Side-chain swaps in a nanobody against a four-helix bundle protein

The target is a four-helix bundle protein from a Gemmatimonadaceae bacterium, possibly one domain of a longer chain: MADFKKLLVWQKAHATALDAHRIGGRIRGANHSTLRHQIIKSAMSVPANIVEGSGHQSAREFSRFLRMALNSTTELEYQILTAKDLRVLPESGSLTLLSQIIEVRKMIYGLMRYLSSRAAAGEKPENPRATRLN

The starting binder is a nanobody (VHH): QVQLQESGGGLVQAGGSLRLSCAASGSTEPIQAGGWYRQAPGKQREFVAISVAKLTKYAGSVKGRFTISRDNAKNTVYLQMNSLEPEDTAVYYCNVLYYSDEYWGQGTQVTVSA

Co-folded model of the target and the binder:
């Protein structure tokens, strides 16, 4: 069993998901129930994909799930921005969540880049110079 | 700011073993990943090993002889090098991913004599 709790990116994504669940759950109005659900779903998908990826023994599969987590951060960013523009979330809470999402995205990307330096199939362009004796 | 301190290098006879250590000081959170690279005189730096979560990966030339490990409580990355050969002679650099940024050590010399 992978020990995903030791990954800082998971710790930050989990905290972001809990904050999004708490704040998004306060969106009022029947006409906003879809947006509320989408925010909570997207926010939970980020750490869930990190957990799934961390269980693989393959850098390629780990990176694939990290890309899915990365895509969920983009979806969540759009949804929070929409909620802010509709004024169904407080501006300060929205800006705080957006800042957390950006930090998590940078960490996901950093981890993906780190993994790509030794992709399984050999010397691909994403790792052009780090591989062999000259 | 995170600073890396490598240790454990030196001179060893062929067939011997060394254990390299790389401690990440100035960090208050876990490192995300750790790795080792090496550079022989007149050659380009080459990948040796990485450790990310439970994933480990090695260069083909060292697989089965070298083992990377981490001590998360100490934010320290290790490289156990067994069955050393003269071709392993190089400066070994550790690297870590902290938050979204990579940090590099100053390097430690490993010399394997016949």
């Amino acid at each position: 069993m992978a020990d995903f709790k030791k990954l800082l990116v998971w710790q930050k994504a989990h905290a972001t998901a809990l904050d999004a669940h708490r704040i998004g759950g306060r969106i009022r109005g029947a006409n906003h129930s879809t947006l509320r659900h989408q925010i909570i779903k997207s926010a939970m998908s980020v750490p869930a994909n990190i957990v799934e990826g961390s269980g693989h023994q393959s850098a390629r599969e780990f990176s694939r799930f990290l890309r899915m987590a990365l895509n969920s951060t983009t979806e969540l960013e759009y949804q929070i921005l929409t909620a802010k523009d509709l004024r169904v979330l407080p501006e300060s809470g929205s800006l705080t969540l957006l800042s957390q999402i950006i930090e998590v995205r940078k960490m996901i990307y950093g981890l993906m880049r780190y993994l790509s330096s030794r992709a399984a199939a050999g010397e691909k362009p994403e790792n052009p110079r780090a591989t062999r004796l000259n | 700011q995170v600073q890396l301190q490598e240790s454990g290098g030196g001179l060893v006879q062929a067939g011997g073993s060394l254990r390299l250590s790389c401690a990440a000081s100035g960090s208050t959170e876990p490192i995300q990943a750790g790795g080792w690279y090496r550079q022989a005189p007149g050659k380009q730096r080459e990948f040796v090993a990485i450790s990310v979560a439970k994933l480990t990966k090695y260069a083909g030339s060292v697989k089965g002889r070298f083992t990377i490990s981490r001590d998360n409580a100490k934010n320290t990355v290790y490289l156990q090098m067994n069955s050393l050969e003269p071709e392993d002679t190089a400066v070994y650099y550790c690297n870590v991913l902290y938050y979204s940024d990579e940090y590099w050590g100053q390097g430690t010399q490993v010399t394997v004599s016949a």

The site is mostly helical. It takes in target L7, L8 and V9 near the N terminus, a stretch from S54 to F62, and a helix bearing K106, M107, G110, L111, Y114 and R118. Numbering runs sequentially along each chain and follows no antibody scheme.

Nothing here was measured; all structures and outcomes come from a predictive model. Each variant is compared with the template, meaning the best design so far.

1. S100A and E102T change two CDR3 residues that lie against target K106 and Y114, respectively. Predicted binding is improved, and both swaps enter the template. The new residues keep those partners, while the binder shifts and its A53 leaves target F62. Smaller, less polar side chains may suit this helix face, though the pair alone cannot show which swap matters.

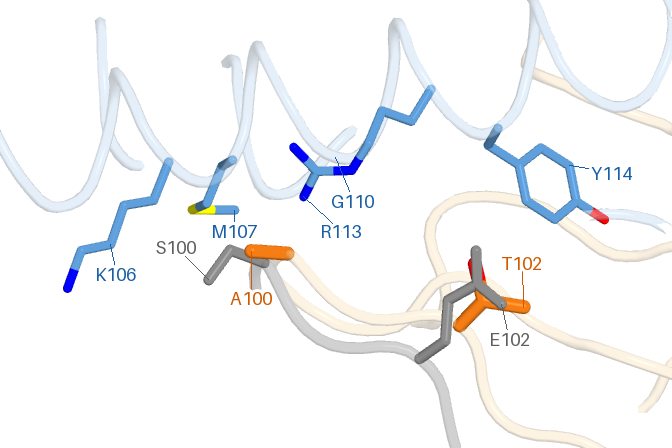
S100A and E102T near target K106 and Y114, with old side chains in gray, new ones in orange and target residues in blue. Each close-up shows one of several predicted models, with close polar atoms joined by dashes; the text follows the consensus of the predictions, so the two can differ.

2. Y99M replaces a CDR3 tyrosine that rests on target L8, K12 and M107. The swap is predicted to be neutral, so the template keeps Y99. The binder shifts, and methionine only grazes those residues and target E103. The ring's closer packing appears dispensable.

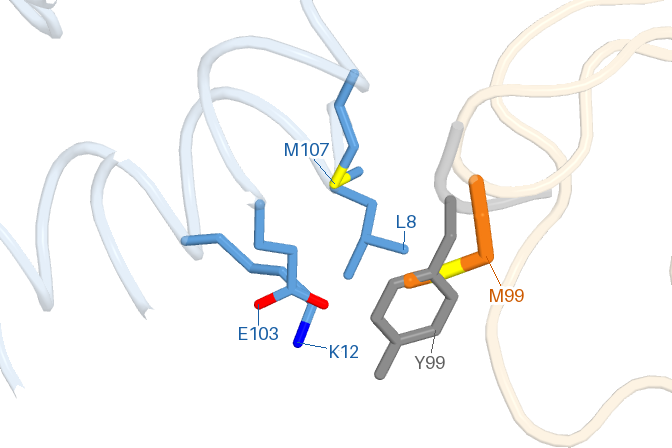
Y99M among target L8, K12, E103 and M107.

3. P30S and A33S put two serines in CDR1, where the proline brushes target K6 and L8 and the alanine sits against target Y114. The variant ranks far worse and is dropped. The model cannot place it reliably, so there are no new contacts to interpret. Losing proline may loosen the loop, or a hydroxyl may fit poorly beside the tyrosine ring.

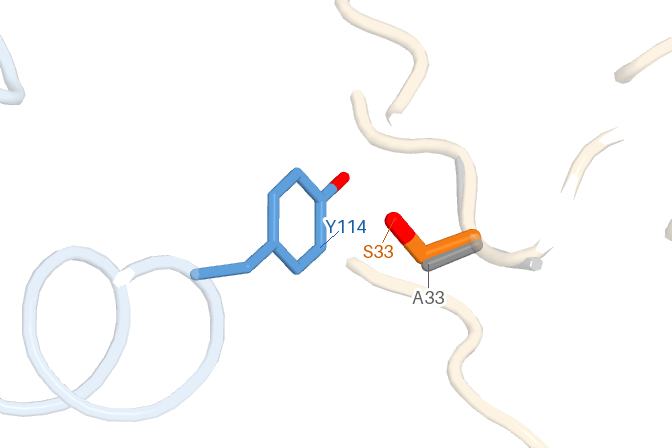
A33S beside target Y114, with the variant overlaid on the template's pose.

4. E29K reverses the charge of a CDR1 residue touching target L8, and L55P replaces a CDR2 leucine lying along target Q57, S58 and A59. Predicted binding is reduced, and the template stands. Neither new residue holds a steady contact, and the binder moves: its Y99 trades target L8 for E103, while its V52 and K54 lose target L115 and D3. Lost packing at either swapped position could be responsible.

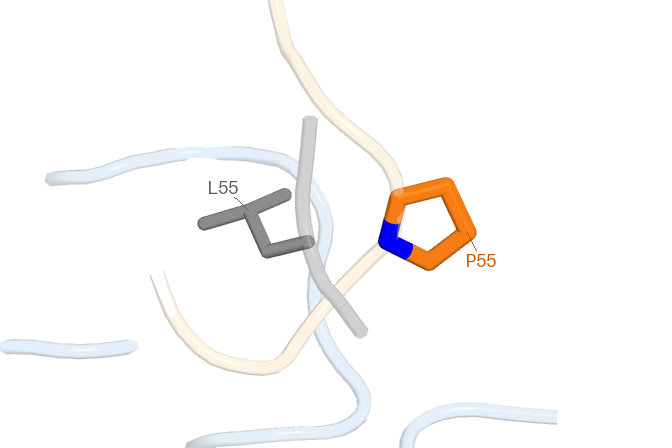
L55P, with the template overlaid on the variant's pose and no target residue near enough to draw.

5. L97R and A100S both alter CDR3, where the leucine covers target G110, L111 and Y114 and the alanine meets target K106. The pair is computed to be strongly unfavorable and is discarded. No dependable binding arrangement emerges. A plausible cause is that arginine brings a charge into a nonpolar patch, although this variant does not separate the swaps.

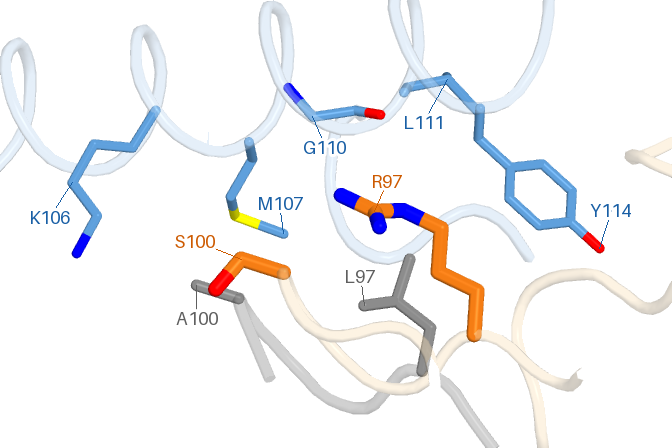
L97R and A100S with target K106, M107, G110, L111 and Y114.

6. A33F enlarges the CDR1 alanine that touches target Y114. Predicted binding is greatly reduced, so A33 stays. The phenylalanine reaches target L7 and L111 as well as Y114, and other contacts appear nearby, but the binder shifts and its G34 loses a backbone hydrogen bond to target Y114. The bulk probably disturbs a close fit that extra packing cannot replace.

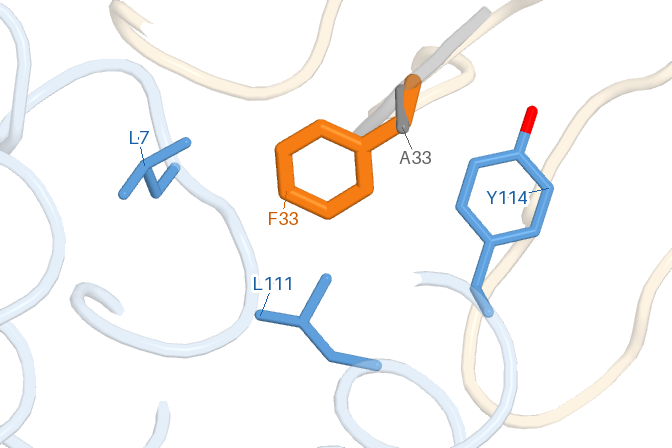
A33F with target L7, L111 and Y114.

7. K57L removes a CDR2 lysine that lies against target R118, positive charge beside positive charge. This variant ranks better and becomes the template. Leucine touches target A59 and R118, and binder I50 gains contact with target Y114. The likely benefit is that repulsion disappears while a hydrocarbon chain remains to pack against the arginine.

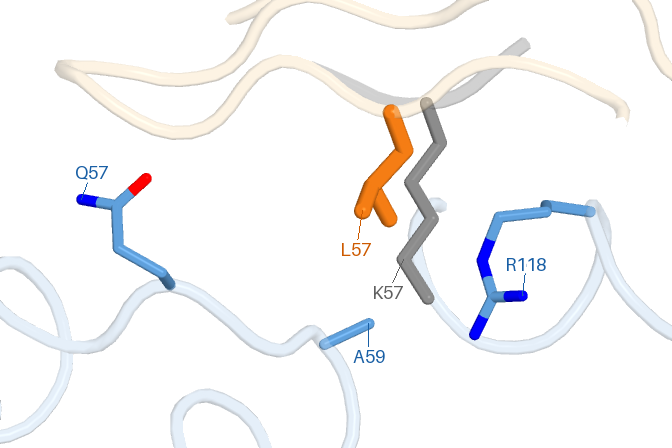
K57L near target Q57, A59 and R118.

8. L55M exchanges the CDR2 leucine along target Q57, S58 and A59 for a more flexible hydrophobic residue. Predicted binding is essentially unchanged, and L55 is retained. Methionine preserves these contacts and extends to target F62. Either side chain seems to cover this surface adequately.

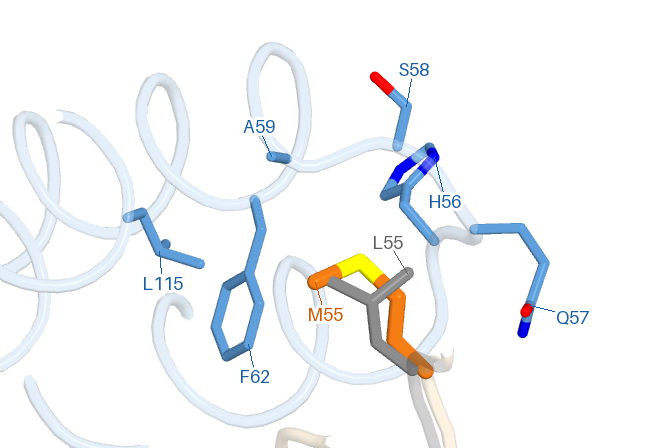
L55M alongside target Q57, S58, A59 and F62.

9. A100S restores the original serine at the CDR3 position touching target K106. The computed effect is neutral, leaving A100 in the template. Serine makes the same contact. This tolerance suggests that E102T supplies the gain in variant 1 and L97R the loss in variant 5, although the template has since changed.

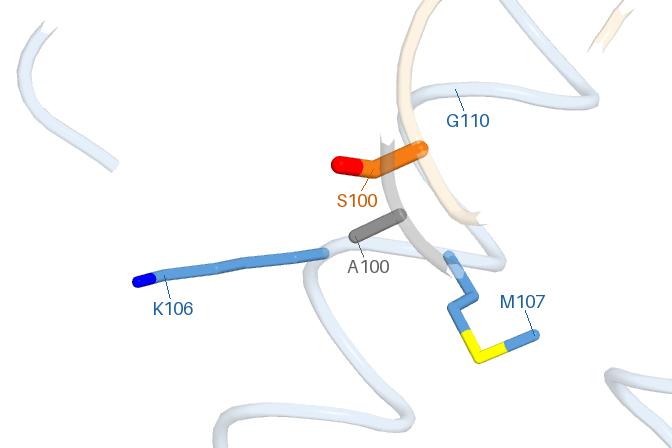
A100S near target K106, M107 and G110.

10. N95Y and Y99M come together in CDR3. The asparagine packs against target Y114 and hydrogen-bonds to it, while the tyrosine contacts target L8 and M107. The combination is predicted to be highly deleterious and is set aside. Binder Y95 still touches target Y114, now with a backbone hydrogen bond, and M99 makes only glancing contacts. Binder A100 gains target M107, but framework Y37 loses target R118 and A121. Since Y99M alone is neutral in an earlier template, the larger residue at 95 is the likelier cause.

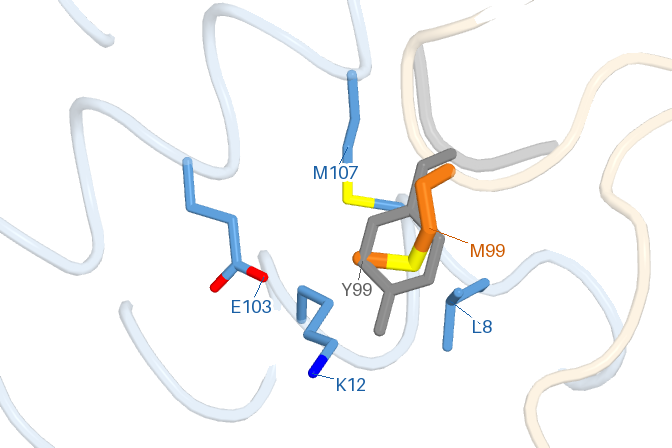
Y99M with target L8, K12, E103 and M107.

11. Q32D shortens a CDR1 residue that touches target L8 and hydrogen-bonds to the backbone of L8 and V9. The swap is predicted to be beneficial and joins the template. Aspartate keeps these interactions and adds target L7, while binder P30 and Y99 gain target L8 and K12, respectively. Target L8 and V9 begin a helix, where free backbone NH groups would be expected to welcome a carboxylate.

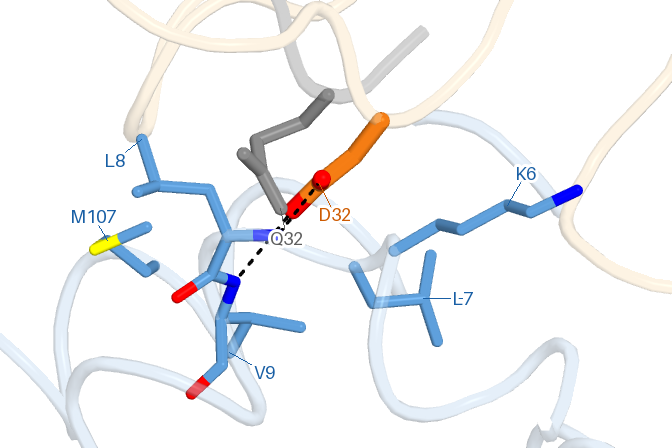
Q32D beside target K6, L7, L8 and V9.

12. A53G strips the methyl group from a CDR2 alanine resting on target L7. The result ranks far worse, and the template keeps alanine. Glycine hardly reaches target L7, and binder I50 loses target R118. So large an effect may reflect both lost packing and a more flexible loop.

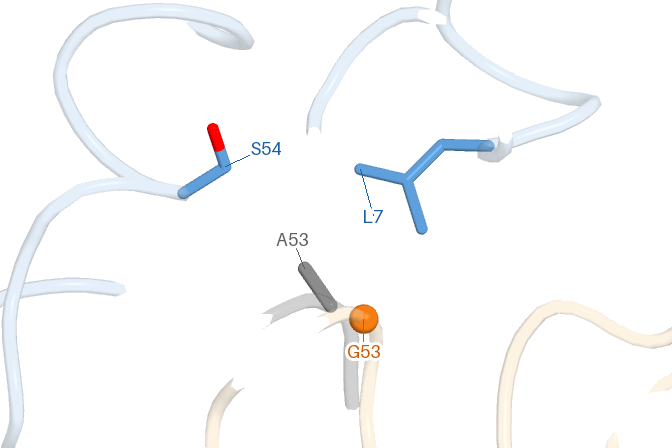
A53G near target L7 and S54.

13. L57F and A100L enlarge two binder residues, the first touching target R118 and the second target K106 and M107. Together they are computed to be very unfavorable, and neither is kept. Binder F57 contacts target A59 instead of R118, while L100 retains its partners. Elsewhere, binder V52 gains target L115, and new hydrogen bonds form to target Y114 and E103. The contacts do not readily explain the size of the loss, which could come from either swap.

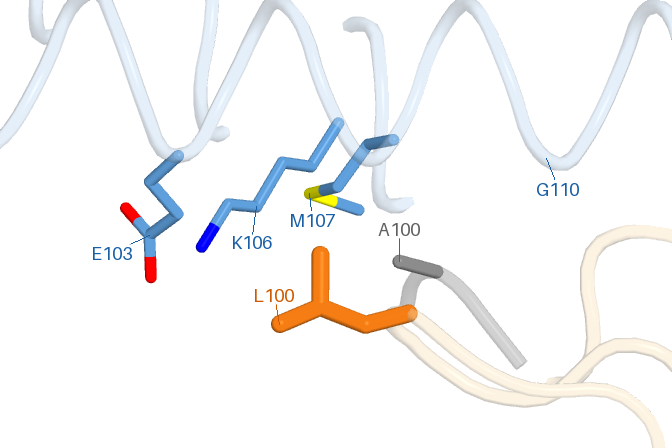
A100L with target E103, K106, M107 and G110.

14. I50L moves the branch point of a CDR2 side chain lying against target Y114 and R118. The variant ranks about level with the template, which keeps I50. Leucine meets the same partners, so hydrophobic bulk probably matters more here than exact shape.

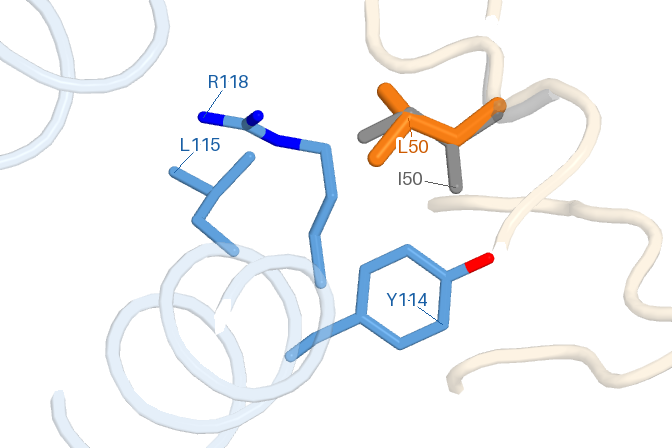
I50L beside target Y114, L115 and R118.

15. D32T replaces the CDR1 aspartate that contacts target L7 and L8 and bonds to the backbone of L8 and V9. Predicted binding is reduced, so D32 remains. Threonine only skims target L7 and L111, the hydrogen bonds vanish, and binder P30 leaves target L8. Both glutamine and aspartate make those bonds, suggesting that threonine lacks the reach or geometry.

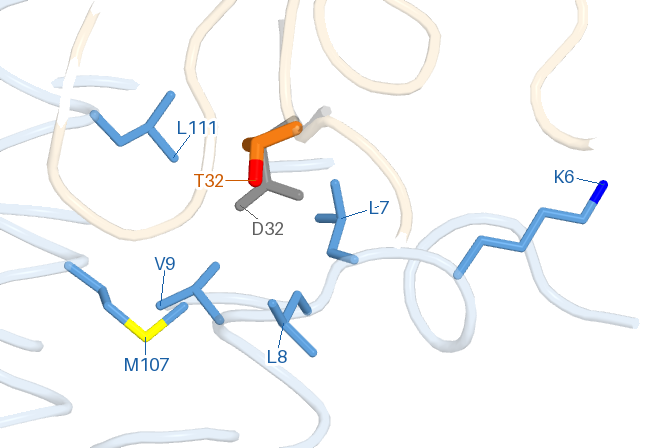
D32T with target L7, L8, V9 and L111.

16. V96L and Y103N alter CDR3 at a valine that scarcely meets target Y114 and a tyrosine with no consistent target contact. Predicted binding is sharply reduced, and the template is unchanged. The model finds no trustworthy placement for the variant. Direct contacts do not explain this; one or both residues may support the binder's own shape.

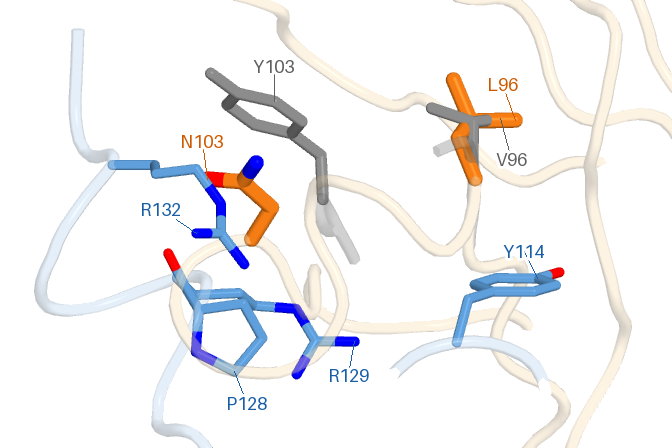
V96L and Y103N overlaid on the template's pose, with target Y114, P128, R129 and R132.

The best design is variant 11, which carries Q32D, K57L, S100A and E102T. It ranks far better than the starting nanobody, and its interface is predicted with confidence.

Its sequence is: QVQLQESGGGLVQAGGSLRLSCAASGSTEPIDAGGWYRQAPGKQREFVAISVAKLTLYAGSVKGRFTISRDNAKNTVYLQMNSLEPEDTAVYYCNVLYYADTYWGQGTQVTVSA

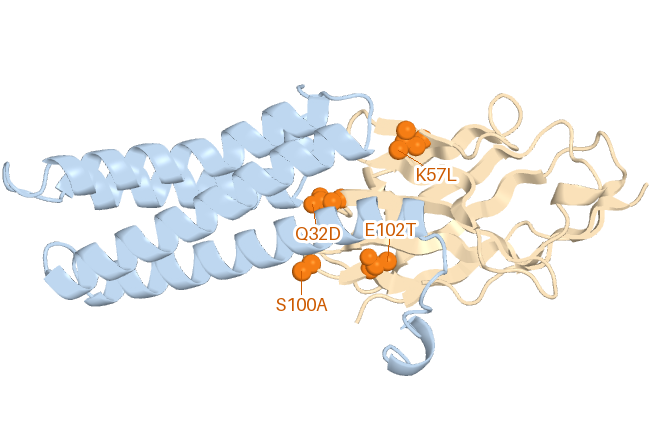
The whole final complex, with the target in pale blue, the binder in pale orange and side chains that differ from the start as orange spheres.

The predictions favor a binder that fits closely around target Y114. Binder G34, G35 and N95 hydrogen-bond to it, while A33, I50, V52, L97 and T102 pack around it. Position 33 does best small. Paired swaps suggest, less directly, keeping asparagine at 95, a hydrophobic residue at 97 and threonine over glutamate at 102.

At target L7 to V9, the predictions favor a hydrogen-bond acceptor at binder 32, with aspartate the best of those tried, and alanine over glycine at binder 53. Beside target R118, they favor an uncharged aliphatic residue at binder 57. The binder has more latitude at 50 (isoleucine or leucine), 55 (leucine or methionine), 99 (tyrosine or methionine) and 100 (alanine or serine).

The clearest things to avoid in the binder are an aromatic ring at 33, glycine at 53, threonine at 32 and a positive charge at 57. Residues with little target contact, such as 96 and 103, also call for care, and a larger side chain that adds contacts need not improve predicted binding.